Engineer: The target is a cold-shock protein from unclassified Caldilineaceae.

Target sequence: MGCGFLLPAAKRERGLVKWYSPSRKYGFISRSSGPDLFAHRSRFDGVGRLRTGDLVDFVIEETEKGAAAVDVRLLSRLLKDGSRDYLSEG

Starting nanobody, numbered sequentially along the chain: QVQLQESGGGLEQPGGSLRLSCATSGVIYELALEGWYRQAPGKQRELVATFYDDGSTEYADFVEGRFTISRDNAKNTVYLQMNGLRPEDTAVYYCHAIELDLGVLTSRDYWGQGTQVTVSS

This is the structural model for those sequences.
Amino acid sequence: MGCGFLLPAAKRERGLVKWYSPSRKYGFISRSSGPDLFAHRSRFDGVGRLRTGDLVDFVIEETEKGAAAVDVRLLSRLLKDGSRDYLSEG
Amino acid sequence: QVQLQESGGGLEQPGGSLRLSCATSGVIYELALEGWYRQAPGKQRELVATFYDDGSTEYADFVEGRFTISRDNAKNTVYLQMNGLRPEDTAVYYCHAIELDLGVLTSRDYWGQGTQVTVSS
């Protein structure tokens, strides 16, 4: 390993949020390769919820039930935040 | 297996209205969301509206307040009320649902057959 950091940081991957349920506090993230990943709000970093089409990065954690995305961070958002845009016209 | 049956499409004039319906049956686990997508010729399928299991809704920007998604729980039917129709709304509209199985951390997508909406120019 190179000078400075003897152990590499956990590899982060990118994906698009396929869907997220605010009431259930979890959703799934799609990737360019591999199966969709379960993501629970308790493992989000810096964001309280996700929206369909969000670009995120994360670390993959293997669990007893399967792989999940953890340390999920929002990189960019496709959908406009909030419904207020429609109210500003009227 | 979850089955989605769409209806309500048709031909309208600009400024007109249509109500799309999507009846859902065969749910074994739980639905996380239901929604509407559309696909115009030569374009990719795009999200129009989502109805979440907590009753909240989201819309694509191009909707601009003209469409409303709603659900009748007694009929297991989701609606898309489309007002102020424009020629660019011409597309096949697809009902979409996601069923969850948390025992194995999976979800399954289901799609209707599509219903054509045509707005004359």

Analyst: All structures and outcomes here are computed, not measured, so any statement about binding is a prediction.

Engineer: What happens with L100Y and L102E in the binder's CDR3?

Analyst: The predicted effect is neutral, so the starting design remains the current lead. Y100 lies against the target's W19 and Y26 as leucine does, suggesting that either can cover these rings. E102 only grazes Y26, where L102 rests against it.

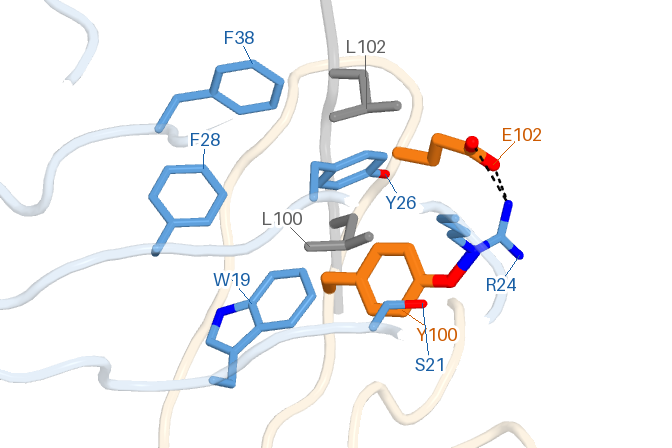
L100Y and L102E near the target's W19 and Y26, with old side chains gray, new ones orange and target residues blue. In every panel, a dashed line is a polar contact in that particular model; the description keeps to bonds found in a majority of the models.

Engineer: What about I98M with L105H, also in CDR3?

Analyst: This variant underperforms in silico. In the current lead, I98 touches the target's W19, and L105 meets F38 and K65. The variant has no reliable predicted placement, so contacts cannot explain the loss.

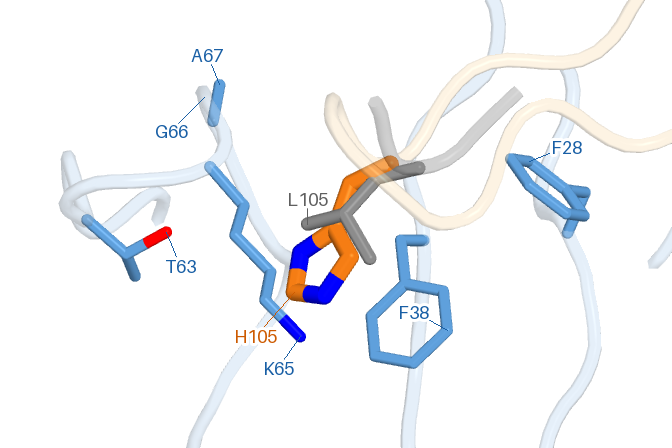
L105H with the target's F28, F38 and K65.

Engineer: And S56R in CDR2 with V104I in CDR3?

Analyst: The predicted effect is strongly positive, and both enter the current lead. S56 only brushes the target's P22, whereas the longer arginine hydrogen-bonds to the Y20 backbone. Position 104 stays peripheral, near K65. The binder shifts, bringing L102 against the target's F38 and L105 against G66, while Y52 leaves P22 and D53 loses its hydrogen bonds to S21 and S23. This pair alone cannot assign the credit.

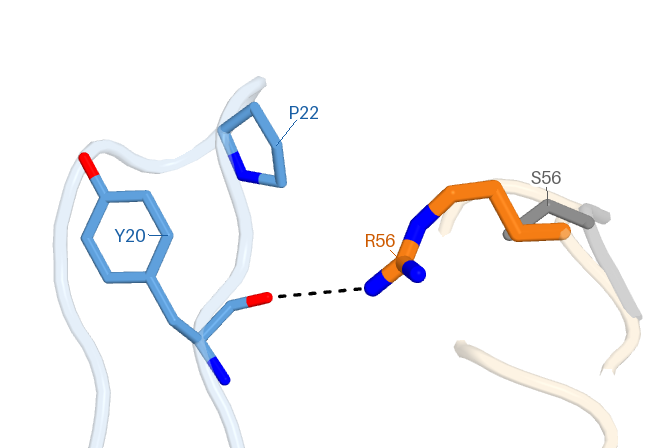
S56R beside the target's Y20 and P22, with the old binder laid onto the new pose.

Engineer: How does R56G in CDR2 fare with L105F in CDR3?

Analyst: It underperforms the current lead in silico. Glycine gives up the hydrogen bond to the target's Y20 backbone and makes no lasting contact. F105 keeps F38 and K65 but trades G66 for A68. Either the missing arginine or the bulkier ring could be responsible.

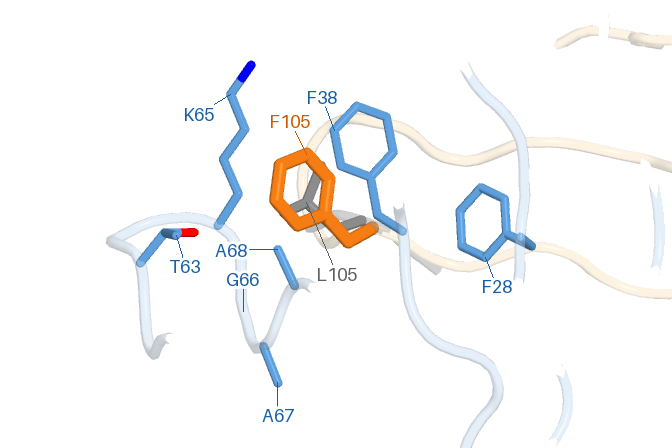
L105F among the target's F38, K65, G66 and A68.

Engineer: Suppose two aspartates become amides, with D53N in CDR2 and D109N in CDR3.

Analyst: The predicted effect is strongly negative. In the current lead, D53 forms a salt bridge with the target's R24, and D109 with K18, despite the like-charged D36 nearby. Asparagine cannot supply those charges, which may explain the loss, but the variant's pose is too uncertain to tell.

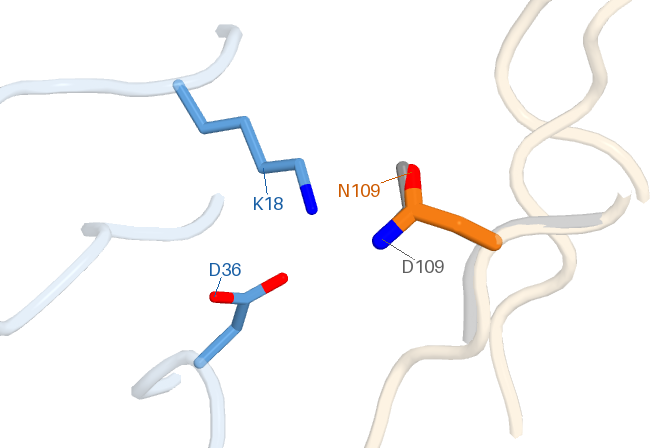
D109N near the target's K18 and D36, with the variant laid onto the earlier design's pose.

Engineer: What do L102P and I104T do in CDR3?

Analyst: Together they underperform in silico. P102 touches the target's R24 instead of Y26 and F38, and T104 loses isoleucine's faint contacts. The binder moves, gaining framework contacts through L47 but losing the D53 bridge to R24, L100's contact with F28 and L105's with K65. Proline may reshape the loop, though its effect is not isolated.

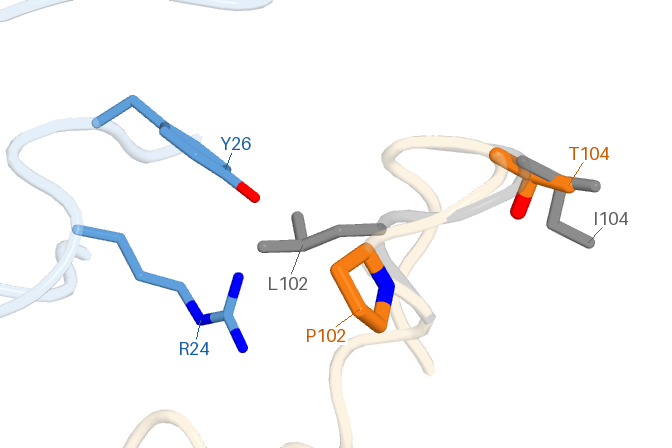
L102P and I104T with the target's R24 and Y26, the old binder laid onto the new pose.

Engineer: And G103T with L105R, in the same loop?

Analyst: This variant underperforms by a wide margin in silico. T103 loses glycine's slight contact with the target's K65, while R105 keeps F38 and K65 but not G66. The pose shifts, taking the binder's L100 and S107 off F28 and L102 off F38. Framework gains at L47 apparently cannot replace this aromatic coverage.

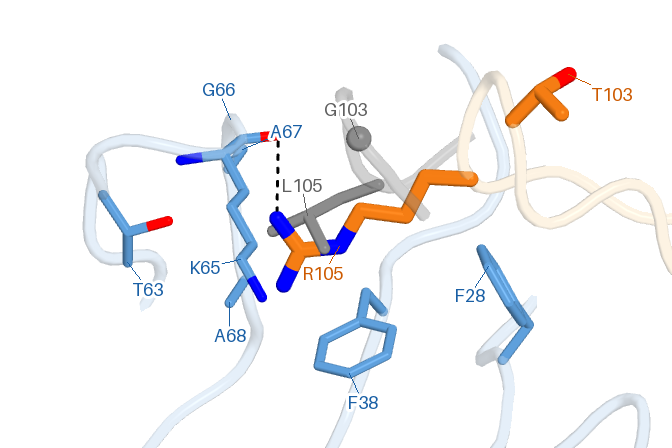
L105R and G103T with the target's F28, F38, K65 and G66.

Engineer: What about I98F alone in CDR3?

Analyst: The predicted effect is negative. I98 sits against the target's K18 in the current lead, and phenylalanine reaches W19 and F28 as well. The contacts do not explain the decline, but they show that touching more residues need not help.

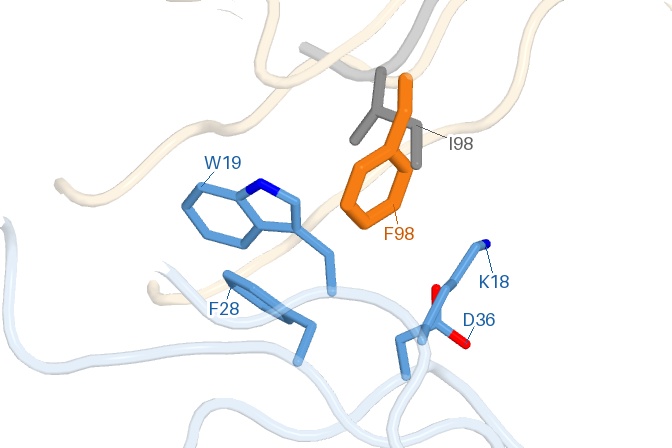
I98F beside the target's K18, W19 and F28.

Engineer: And I98R at that position?

Analyst: It underperforms heavily in silico. Arginine contacts the target's W19 instead of K18, while the binder's L33 loses W19 and L105 loses G66. A positive charge near K18 may be unwelcome. Taken with phenylalanine, this suggests the site suits a compact aliphatic side chain.

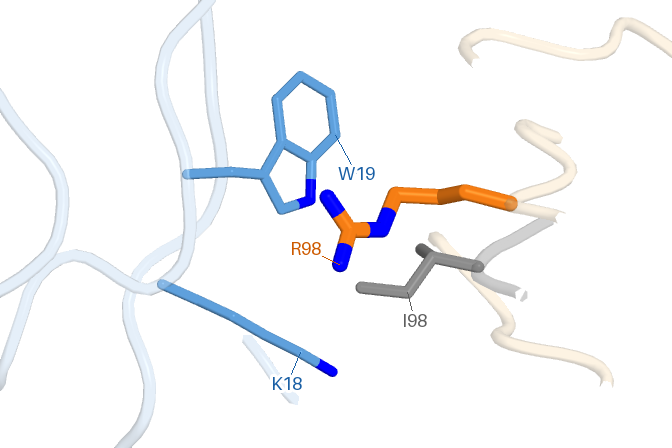
I98R beside the target's K18 and W19.

Engineer: How about D53P in CDR2 with G103E in CDR3?

Analyst: The predicted effect is sharply negative. Proline removes the salt bridge to the target's R24, and E103, like glycine, only skims K65. The pose changes and L105 leaves G66. Losing the bridge is a plausible cause, but so is losing glycine's flexibility.

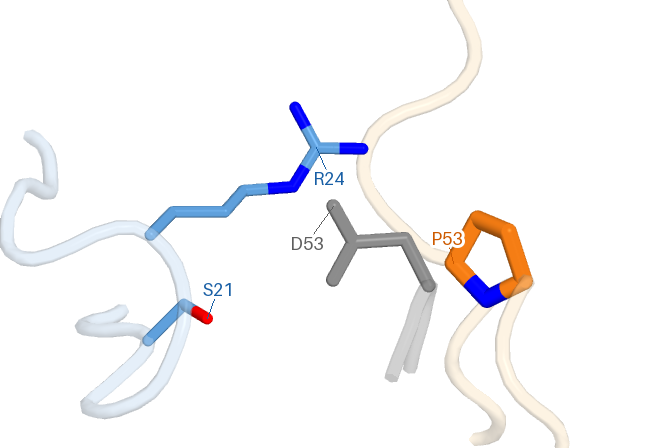
D53P near the target's S21 and R24.

Engineer: What comes of E30D in CDR1 with Y52F in CDR2?

Analyst: The pair outperforms in silico and joins the current lead. The shorter D30 keeps the salt bridge to the target's R24. F52, lacking the hydroxyl, brushes Y20 instead of W19 and T52. Elsewhere, the binder's D54 settles against S23, D61 against K80 and I98 against W19. The benefit may come from this subtle reseating, and neither mutation can claim it alone.

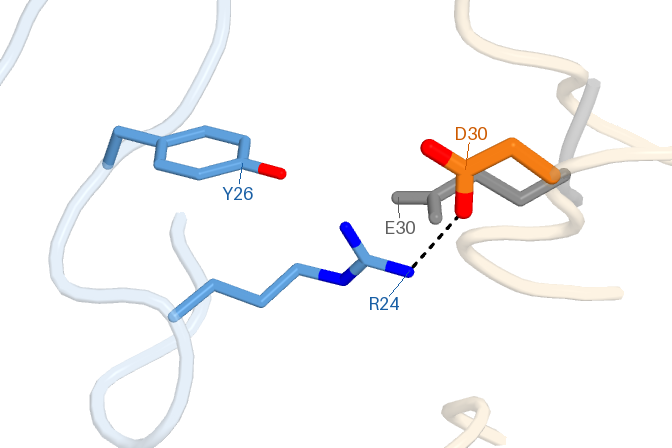
E30D with the target's R24 and Y26.

Engineer: And L33T in CDR1 with D54T in CDR2?

Analyst: The predicted effect is strongly negative. The smaller T33 hardly reaches the target's W19, which leucine lies against, and T54 loses aspartate's hydrogen bond to S23. The binder's E58 gains a salt bridge with the target's R49, but R56 also approaches that positive charge. Weakening two contacts probably outweighs the new bridge.

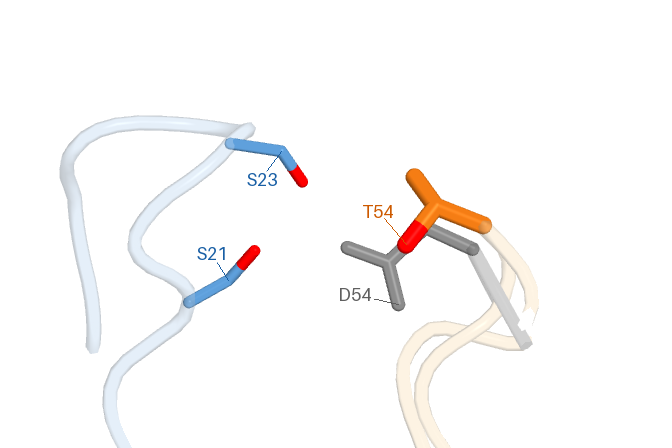
D54T beside the target's S21 and S23.

Engineer: What happens with D30W in CDR1 and L100D in CDR3?

Analyst: In silico, the variant underperforms badly. W30 touches the target's R24 but cannot form a salt bridge. D100 keeps W19 and Y26, even hydrogen-bonding to Y26, but loses F28. Placing a charge among aromatic rings is probably costly, and the binder's R56 also nears the target's R49.

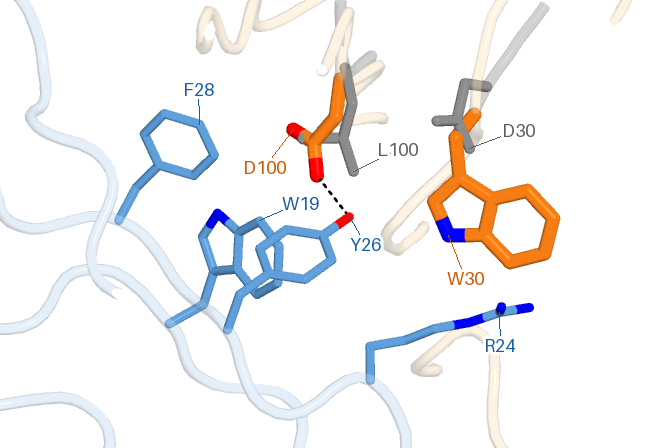
L100D and D30W with the target's W19, R24, Y26 and F28.

Engineer: What about D30N by itself?

Analyst: Its predicted effect is negative. The salt bridge to the target's R24 dwindles to a glancing contact, and the binder's D54 fits less closely against S23. Asparagine is about the size of aspartate, so the charge appears to be what matters.

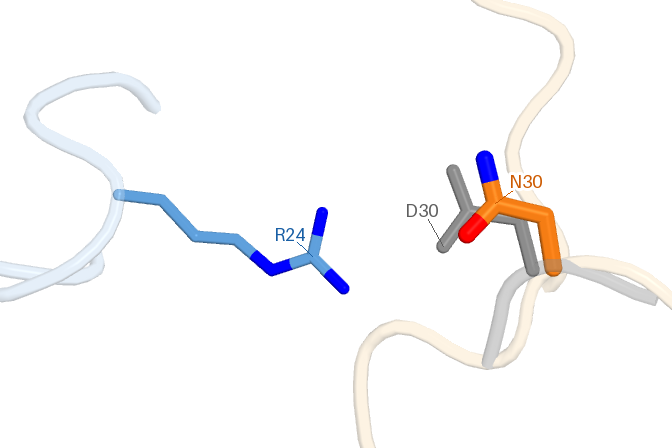
D30N beside the target's R24.

Engineer: And I104V, restoring the starting residue in CDR3?

Analyst: The predicted effect is neutral, and the current lead keeps I104. Both residues only graze the target's K65 and G66. This suggests that the earlier gain came mainly from S56R, although the background has since changed.

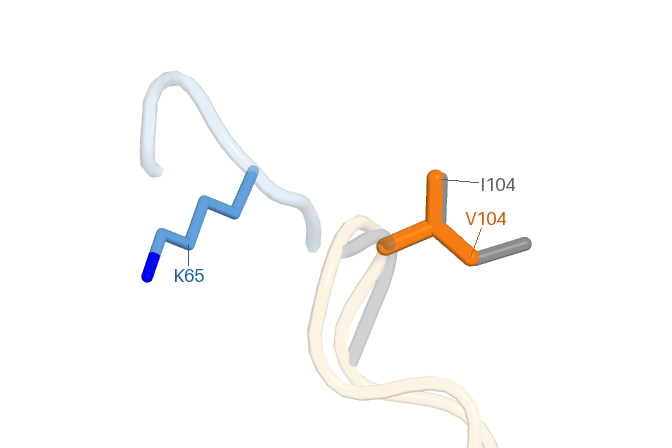
I104V near the target's K65.

Engineer: How does S107N in CDR3 fare?

Analyst: It outperforms in silico and becomes the current lead. Serine rests against the target's F28. Asparagine keeps that contact and adds hydrogen bonds to K18, W19 and D36. Its amide both donates and accepts hydrogen bonds, which seems to suit this polar edge of the aromatic patch.

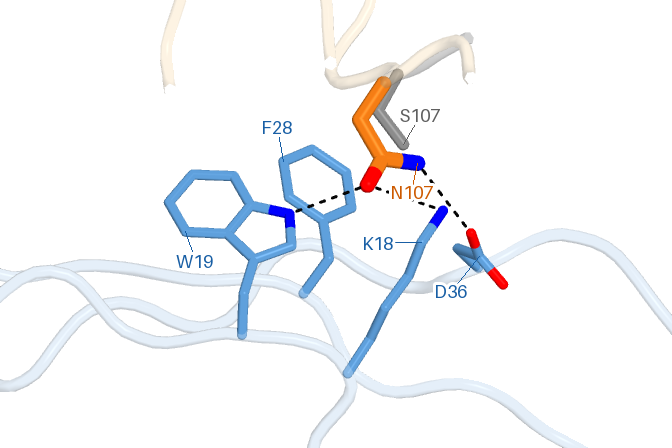
S107N among the target's K18, W19, F28 and D36.

Engineer: What about L105S in the same loop?

Analyst: The predicted effect is negative. Serine hydrogen-bonds to the target's K65 backbone, and the binder's D61 gains a bond to the K80 backbone, but leucine's packing against F38, K65 and G66 disappears. Nonpolar coverage appears to be worth more here than those bonds.

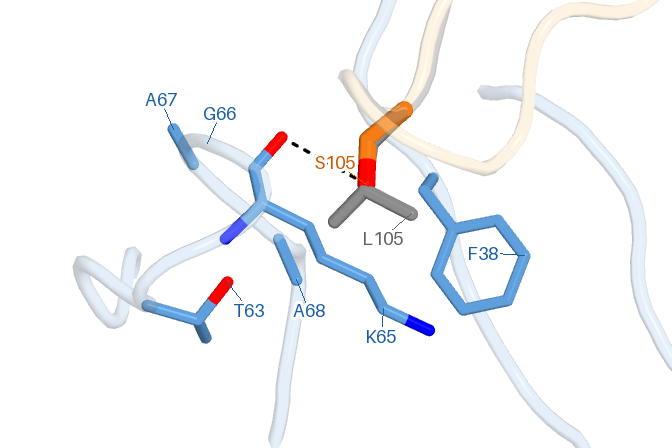
L105S with the target's F38, K65 and G66.

Engineer: And L102T with L105E, both in CDR3?

Analyst: They underperform markedly in silico. T102 no longer holds the target's Y26 and F38. E105 still meets F38 and K65 but loses G66, and forms no salt bridge with the lysine. Two polar replacements probably leave the aromatic surface poorly covered.

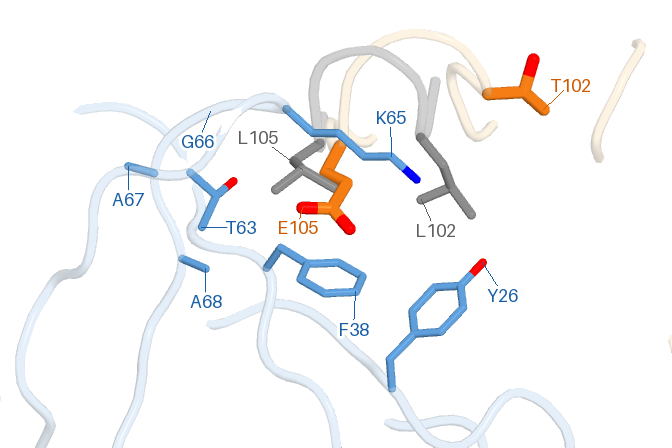
L105E and L102T with the target's Y26, F38, K65 and G66.

Engineer: Which design is best overall?

Analyst: The one carrying E30D, Y52F, S56R, V104I and S107N. It far outperforms the start in silico, with a confidently predicted interface.

Final sequence: QVQLQESGGGLEQPGGSLRLSCATSGVIYDLALEGWYRQAPGKQRELVATFFDDGRTEYADFVEGRFTISRDNAKNTVYLQMNGLRPEDTAVYYCHAIELDLGILTNRDYWGQGTQVTVSS

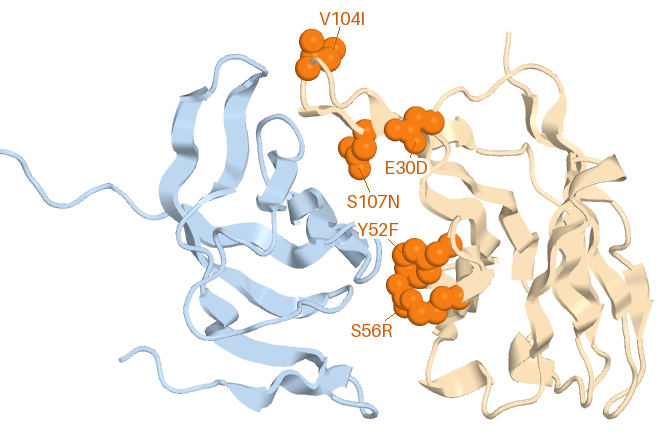
The final complex, with the target pale blue, the binder pale orange and side chains that differ from the start as orange spheres.

Engineer: What does this target want from a binder?

Analyst: The predictions favor nonpolar coverage of its aromatic face: the binder's L33 and I98 on W19, L100 across W19, Y26 and F28, L102 on Y26 and F38, and L105 on F38, K65 and G66.

Around that face, they favor acids at binder positions 30 and 53 for the target's R24, at 109 for K18, and at 54 for a hydrogen bond to S23. Asparagine suits 107, where it links K18, W19 and D36. Arginine is favored at 56, where it ends up against P22, while 104 accepts valine or isoleucine.

They disfavor phenylalanine or arginine at 98, serine at 105 and loss of the charge at 30. Support for the other acids, for leucine at 33, 100 and 102, and for glycine at 103 is less direct, since those positions change only in pairs. In general, the predictions argue against trading aromatic coverage or the salt bridges to R24 and K18 for new polar contacts.